Student: The target is the CRISPR-associated endoribonuclease Cas2 from Bacillota: MEREDYFFEVDENKSIRKVFVLIIYDIVDNRKRQRFAKWLSGYGVRVQKSAFEAHLRKNKFDKLVKGIPKRIGTQDSVRIYKINGKGQIISWGKDDSEDSEDIIVI

The starting nanobody, numbered sequentially along its chain, is: EVQLVESGGGLVQPGGSLRLSCAASGVISGLNAMGWFRQAPGKGREFVATHLSGTLFSRTNYADSVKGRFTISRDNAGNSVYLQMNSLRAEDTAVYYCLFHNLLLSASRGQARYWGQGTQVTVSS

Folding the sequences together gives this model.
């Protein structure tokens, strides 16, 4: 029944558990920035210029994280805030060294 | 620029209660978090509680050590955050700092994080 489904769902429910993420980016090239935003539309919705929010299961979150480095250059930056988990800031690009503060925001 | 002013700290006996307030001045809009960190003597700052505010959502988070005893809240305008601290223990003794974090700013685009001056909470017999 549902209790037995809960026990078998523990591993499967972990895979369906969603995390809230905010993706904030600064991509210098206009065409690359537009292409990046279009790609992000498959994950979430725009909340501001150069910012998206998404509610993702783990597998889709992992795809997002793996997809970012190959879509940006050395002058670009991307930051993800992961709200419901440890490791709440993931950064790429020019500004990643500026996130060394040990502060839990969310 | 945001300025933060904490108040409400003091001396209280174990089991007692305090309510901390933090008022933010300046422009508060968009995706941001306000919350509380604390620092006991000789230790680093530790997370206590946050209130994340977005366009169509809000979320609160708590450190495990304070869950069920502390409650964070935020006024409707979003300019003030409060920490109701109940069932206080000696280990809650610390300077409590208010934090504001504009999550839409990177460090290269301006100051994204602001700290208050701190307010002392002392739990002692």
């Amino acid at each position: 029944m549902e209790r037995e489904d809960y026990f078998f769902e523990v591993d499967e429910n972990k895979s369906i558990r969603k995390v809230f993420v905010l993706i904030i980016y600064d991509i210098v090239d206009n065409r690359k920035r537009q292409r990046f935003a279009k790609w992000l539309s498959g994950y979430g919705v725009r909340v501001q210029k150069s910012a998206f929010e998404a509610h993702l299961r783990k597998n889709k979150f992992d795809k997002l994280v793996k997809g970012i480095p190959k879509r940006i250059g050395t002058q670009d930056s991307v930051r993800i805030y992961k709200i419901n988990g440890k490791g709440q800031i993931i950064s790429w690009g020019k500004d990643d060294s500026e996130d060394s503060e040990d502060i839990i925001v969310i | 620029e945001v300025q933060l002013v904490e108040s409400g700290g003091g001396l209280v006996q174990p089991g007692g209660s305090l309510r901390l307030s933090c008022a933010a001045s300046g422009v508060i809009s968009g995706l941001n978090a306000m919350g509380w960190f604390r620092q006991a003597p000789g230790k680093g700052r530790e997370f206590v509680a946050t209130h994340l505010s977005g366009t169509l959502f809000s979320r609160t988070n708590y450190a495990d050590s304070v869950k069920g005893r502390f409650t964070i809240s935020r006024d409707n305008a979003g300019n003030s955050v409060y920490l109701q601290m109940n069932s206080l223990r000696a280990e809650d003794t610390a300077v409590y700092y208010c934090l504001f974090h504009n999550l839409l700013l990177s460090a290269s685009r301006g100051q994204a994080r602001y700290w208050g001056q701190g307010t002392q909470v002392t739990v002692s017999s």

Tutor: Every structure and binding effect we discuss is a computational prediction, not a measurement.

Student: Is predicted binding lower or higher after L103T, L104I and R113W, all in the binder's CDR3?

Tutor: Lower. Neither sequence has a reliable pose, so contacts cannot explain why. The starting design remains the parent sequence.

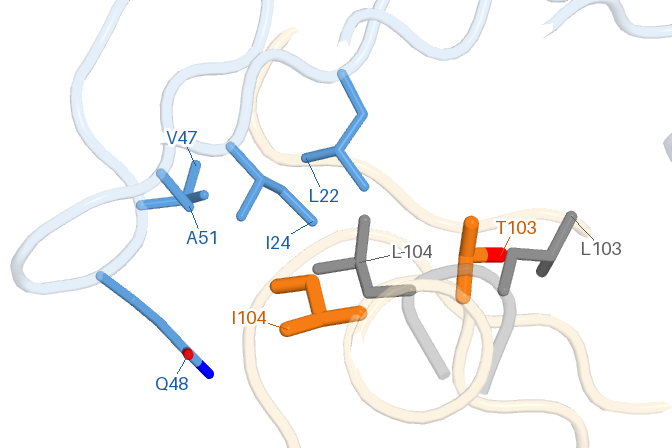
L103T and L104I near target Leu22 and Ile24, with the old binder overlaid on the new pose, old side chains gray, new ones orange and target residues blue. Throughout, dashed lines are the polar contacts of just the one model drawn; the text goes by what most predictions agree on, which may be fewer bonds.

Student: What does L103M alone do to target engagement?

Tutor: Probably nothing, by prediction. The pose is uncertain with either residue, and Leu103 stays.

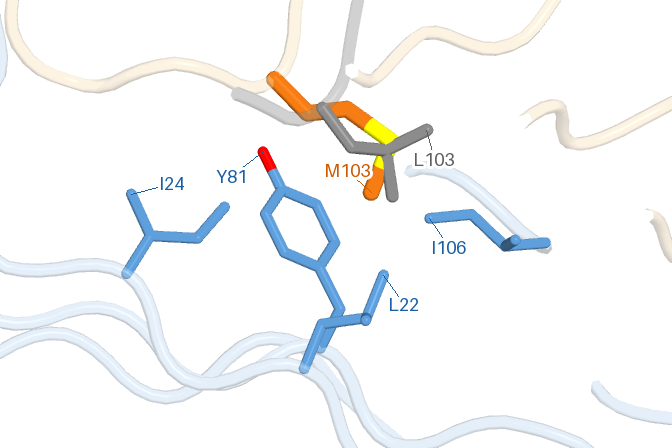
L103M with target Leu22, Ile24 and Tyr81.

Student: Give me a call on G54L in CDR2: keep, cut or indifferent?

Tutor: Keep; predicted binding improves. A credible pose appears, with Leu54 against target Leu22 and Glu53. Leucine probably supplies nonpolar contact with these strand residues that glycine cannot. This becomes the parent sequence.

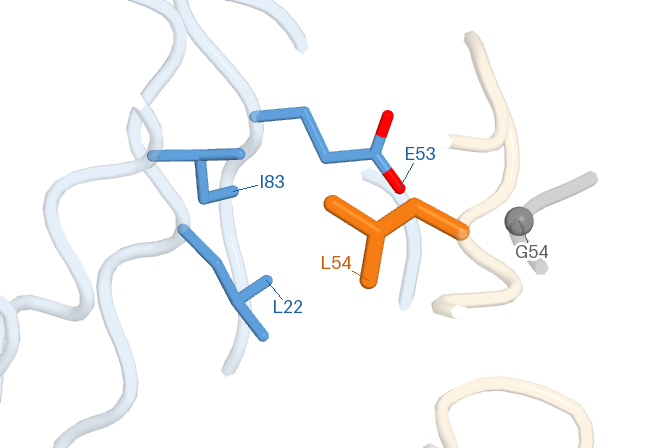
G54L with target Leu22, Glu53 and Ile83.

Student: The binder's Asn102, in CDR3, has no stable target contact. Is binding lower or higher after N102D?

Tutor: Much higher in the prediction, so it carries forward. Asp102 makes no stable contact either, but binder Arg59 and Asn61 now hydrogen-bond to the target's Gly85 backbone, and Arg59 also to its Ile106 backbone. The effect seems indirect, perhaps through loop shape.

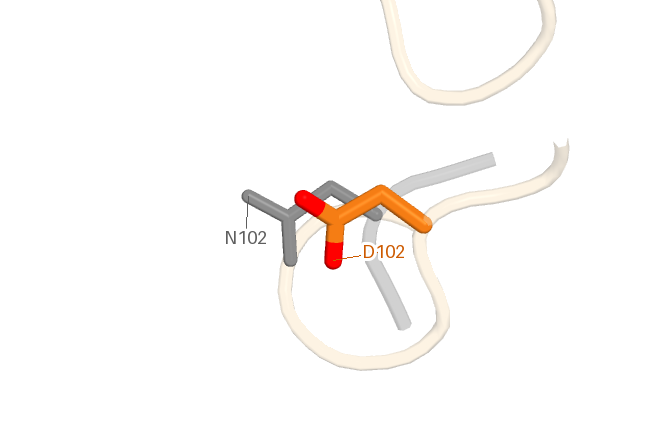
N102D, with no target residue close enough to draw.

Student: Arg109 in CDR3 also lacks a lasting contact. What follows from R109S?

Tutor: Much weaker predicted engagement, so Arg109 stays. Ser109 makes no lasting contact, and binder Arg59 loses its bond to the target's Ile106 backbone. The contacts don't show how the two are linked.

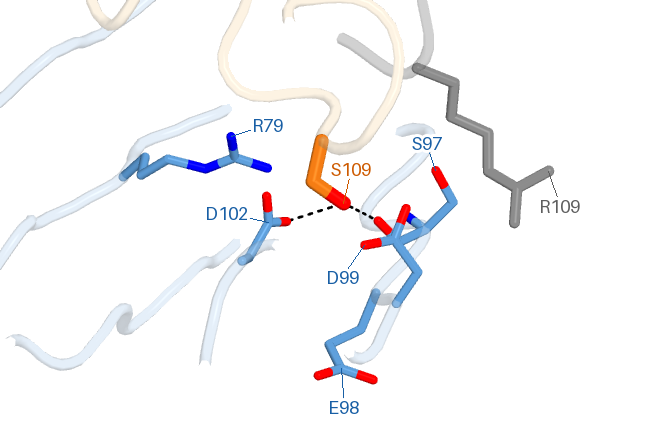
R109S near target Glu98 and Asp99, with the old binder overlaid on the new pose.

Student: Ser108 in CDR3 grazes target Asp95. Keep or cut S108N?

Tutor: Cut; modelled binding worsens. Asn108 loses that touch, while binder Phe37 leaves target Ile103 and binder Leu104 leaves target Ile24. The larger side chain may nudge the loop.

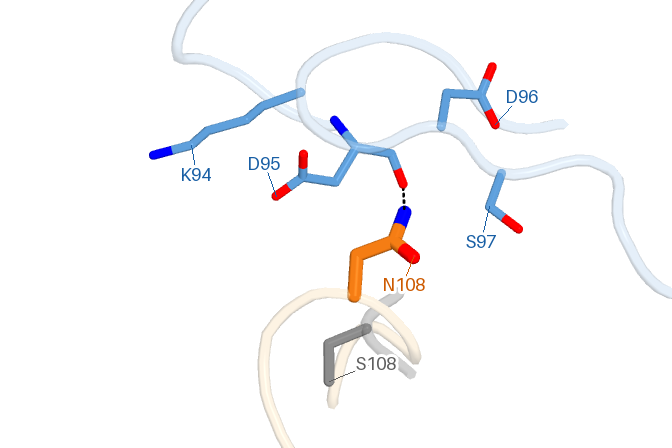
S108N with target Lys94, Asp95 and Asp96.

Student: His101 in CDR3 brushes target Tyr81 and Ile106. Lower or higher after H101I?

Tutor: Much lower, as computed, so His101 stays. Ile101 holds no steady contact. Binder Thr50 and Arg59 gain contacts at the target's C-terminus, but Phe37 loses target Ile103, Asn61 loses target Gly85, and Ser106 loses target Arg79. Histidine may help position its neighbors.

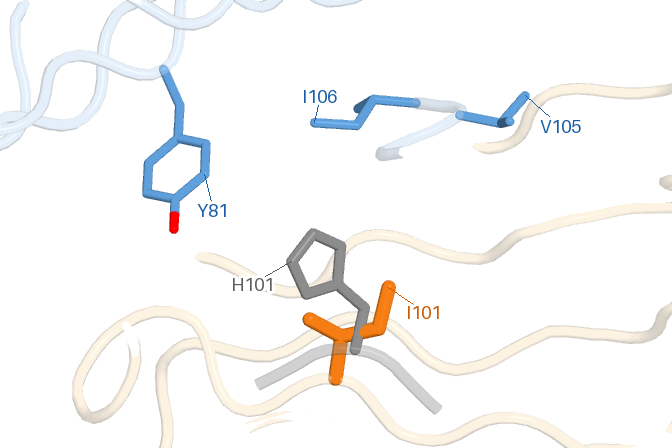
H101I with target Tyr81, Val105 and Ile106.

Student: Leu104 in CDR3 rests on target Ile24. What does L104F do to engagement?

Tutor: It is predicted to weaken it greatly, and is dropped. Phe104 still meets Ile24, but binder Arg59 loses its bond to the target's Ile106 backbone. A rigid ring may fit this spot poorly.

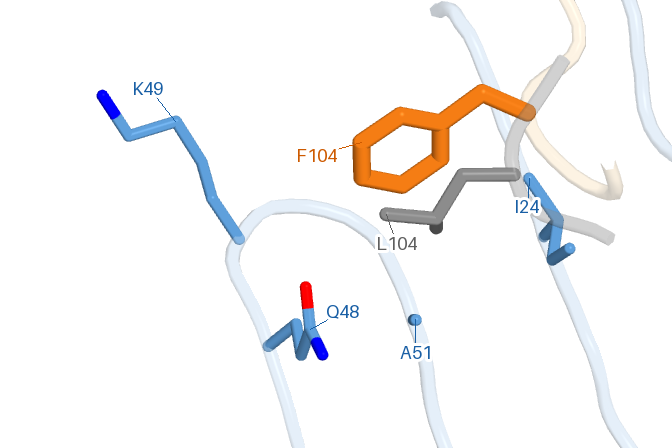
L104F with target Ile24, Gln48 and Lys49.

Student: And your call on L104D, replacing that same leucine?

Tutor: Cut; predicted binding worsens sharply. Asp104 has no stable contact and the pose moves. Despite new contacts elsewhere, binder Leu52, Leu54 and Thr55 lose their packing on target Ile106, Glu53 and Val47, respectively. A short, charged side chain probably sits badly beside target Ile24.

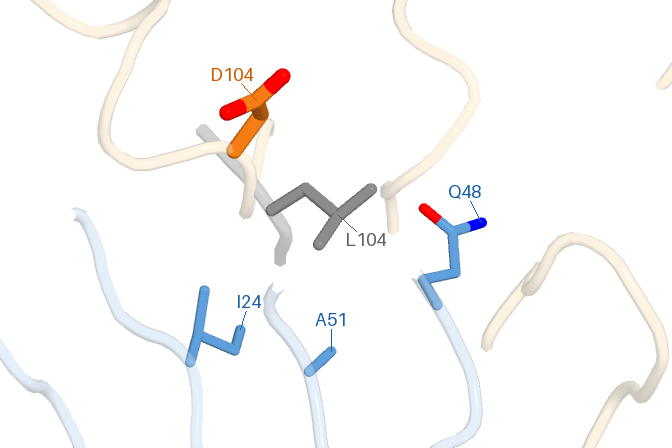
L104D with target Ile24, Gln48 and Ala51.

Student: Leu31 in CDR1 touches target Leu22 and Gln48. In CDR2, Leu54 touches target Leu22 and Glu53, and Phe57 touches target Phe20 and Ile83. Lower or higher after L31Y, L54Y and F57A?

Tutor: Predicted binding is far lower, with no dependable pose, so all are discarded. The tyrosines may crowd target Leu22 while alanine gives up packing, but the blame cannot be divided.

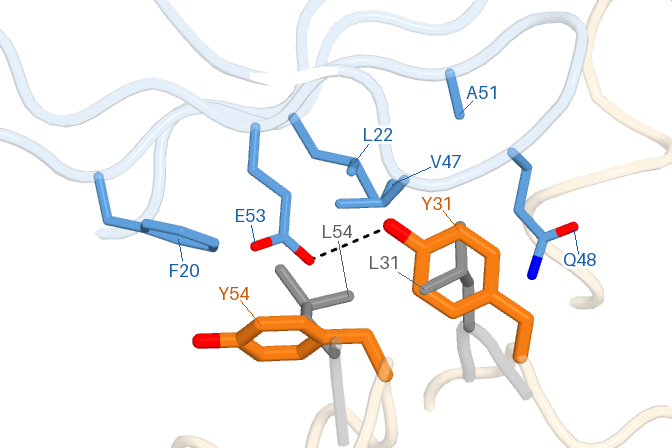
L31Y and L54Y with target Leu22, Gln48 and Glu53.

Student: What is the consequence of F57W alone, at that contact with target Phe20 and Ile83?

Tutor: Much weaker expected engagement; Phe57 stays. Trp57 keeps both partners and binder His101 gains packing on target Tyr81, but binder Arg59 loses its bond to target Ile106, and binder Leu104 leaves target Ile24. The bigger ring may unsettle the surrounding fit.

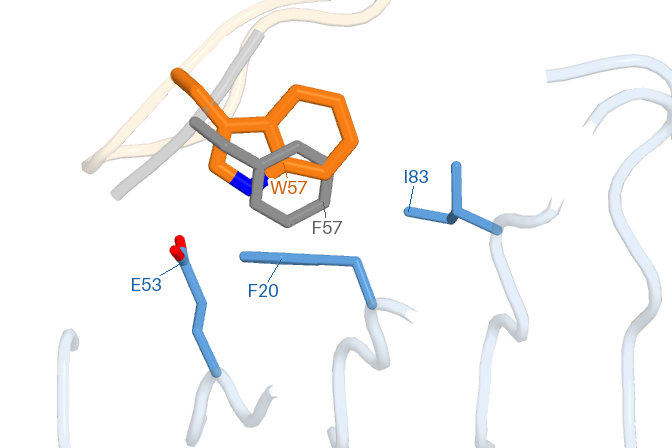
F57W with target Phe20, Glu53 and Ile83.

Student: Leu52 in CDR2 lies against target Ile83 and Ile106. Keep or cut L52T?

Tutor: Cut; computed binding worsens greatly. Thr52 touches both isoleucines, but the pose shifts. Some packing appears elsewhere, while binder Arg59 loses its bonds to the target's Gly85 and Ile106 backbones. Threonine is probably too short and polar to fill this space.

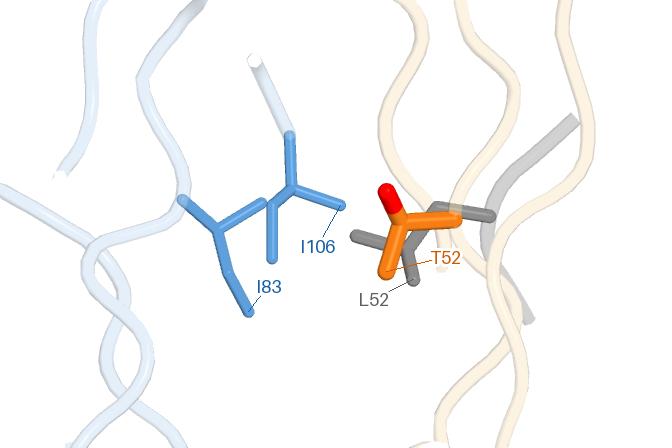
L52T with target Ile83 and Ile106.

Student: In CDR3, Leu104 contacts target Ile24, while Leu105 and Arg109 have no steady partner. Lower or higher after L104R, L105K and R109S?

Tutor: Far higher in the prediction, making this the parent sequence. Arg104 hydrogen-bonds to target Gln48 and the Lys49 backbone, and its own backbone bonds to target Arg79, as does that of binder Leu103. Lys105 grazes target Arg79 and Tyr81, Ser109 has no steady partner, and binder Ser106 loses its contacts with Arg79 and Tyr81.

Arginine's length may let it reach polar partners beyond target Ile24, though no variant isolates it. R109S was harmful alone, so either its effect depends on context or the other mutations outweigh it.

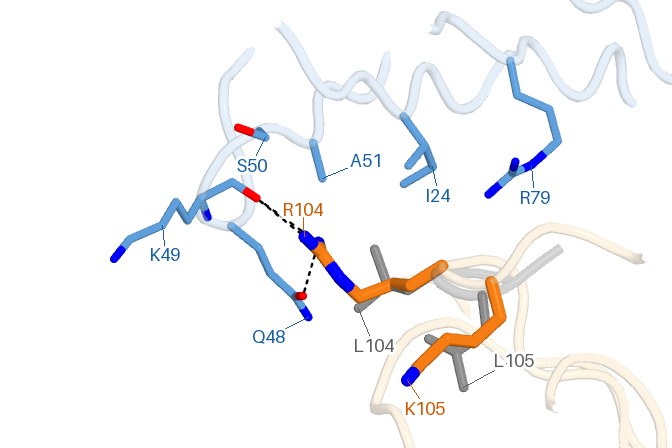
L104R and L105K with target Gln48, Lys49 and Arg79.

Student: Binder Leu54 meets target Leu22 and Glu53, while CDR3's Ser106 and Ala107 meet target Asp95 and Glu98, respectively. What do L54R, S106G and A107Y do to engagement?

Tutor: It is predicted to be much weaker, and no reliable pose remains, so none is kept. Charge beside target Leu22, a looser loop or added bulk could each contribute.

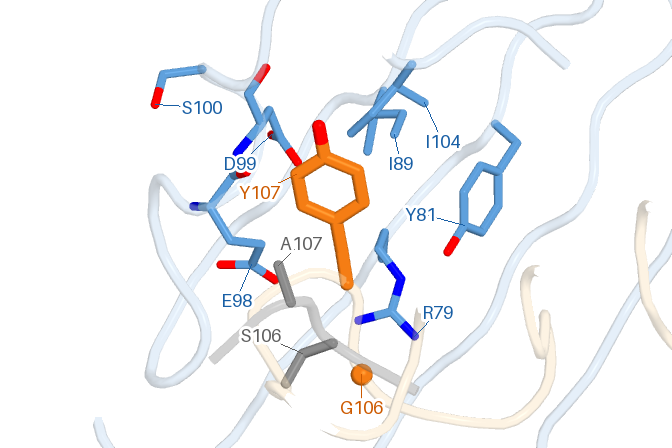
S106G and A107Y near target Tyr81 and Glu98, with the variant overlaid on the parent sequence's pose.

Student: Your call on L52H, where leucine contacts target Ile83 and Ile106?

Tutor: Cut; modelled binding worsens sharply and the pose becomes uncertain. As with threonine, a more polar residue seems ill suited to these isoleucines.

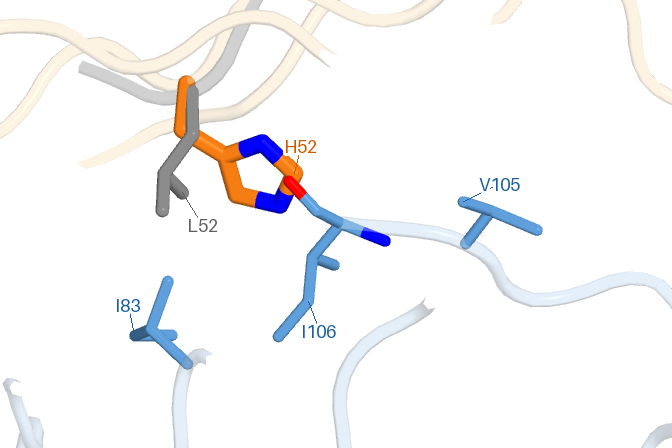
L52H near target Ile83 and Ile106, with the variant overlaid on the parent sequence's pose.

Student: Lower or higher after L54A, where leucine sits on target Leu22 and Glu53?

Tutor: Much lower, by prediction, so Leu54 stays. Ala54 only grazes Glu53. Binder Phe57 gains contact there, but binder Arg59 loses its bonds to the target's Gly85 and Ile106 backbones. Like glycine, alanine is probably too small to reach target Leu22.

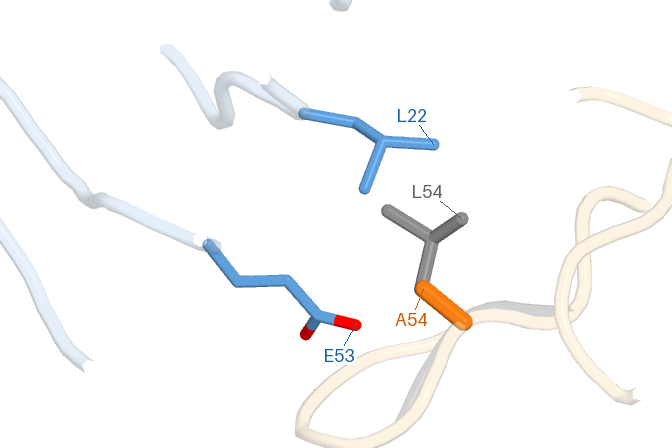
L54A with target Leu22 and Glu53.

Student: Which design is best overall?

Tutor: The one carrying G54L, N102D, L104R, L105K and R109S. It has a confident modelled interface and far better predicted binding than the start: EVQLVESGGGLVQPGGSLRLSCAASGVISGLNAMGWFRQAPGKGREFVATHLSLTLFSRTNYADSVKGRFTISRDNAGNSVYLQMNSLRAEDTAVYYCLFHDLRKSASSGQARYWGQGTQVTVSS

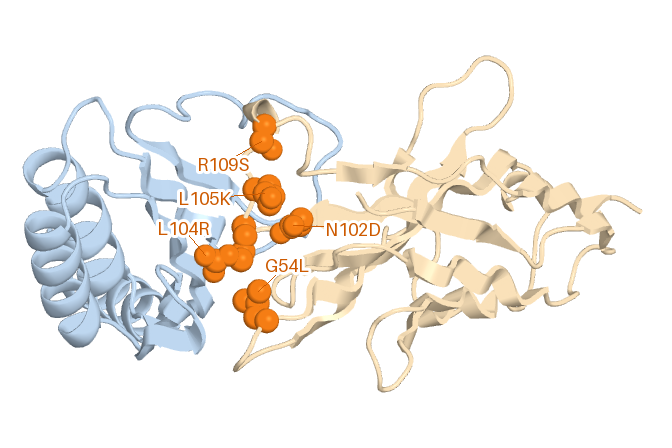
The whole final complex, with the target pale blue, the binder pale orange and side chains that differ from the start as orange spheres.

Student: So what does this target want from a binder?

Tutor: The predictions favor closely fitted nonpolar side chains in CDR2: Leu52 on target Ile83 and Ile106, Leu54 on target Leu22 and Glu53, and Phe57 on target Phe20 and Ile83. Binder Leu31 and Leu103 also cover target Leu22, while framework Phe37 and Phe47 meet target Ile103 and Val105.

Around that packing, they favor hydrogen bonds: binder Thr55 and Leu56 to target Glu53, binder Arg59 and Asn61 to the target's backbone, and the CDR3 backbone to target Arg79 and Tyr81. Arg59's bond to target Ile106 disappears in many weaker variants. Asp102 is favored despite lacking stable contact, and Arg104, reaching target Gln48 and Lys49, is favored as part of its combination.

They disfavor threonine or histidine at binder position 52, tiny residues at 54, tryptophan at 57, isoleucine at 101, phenylalanine or aspartate at 104, and asparagine at 108. Even residues with little target contact can be costly to change.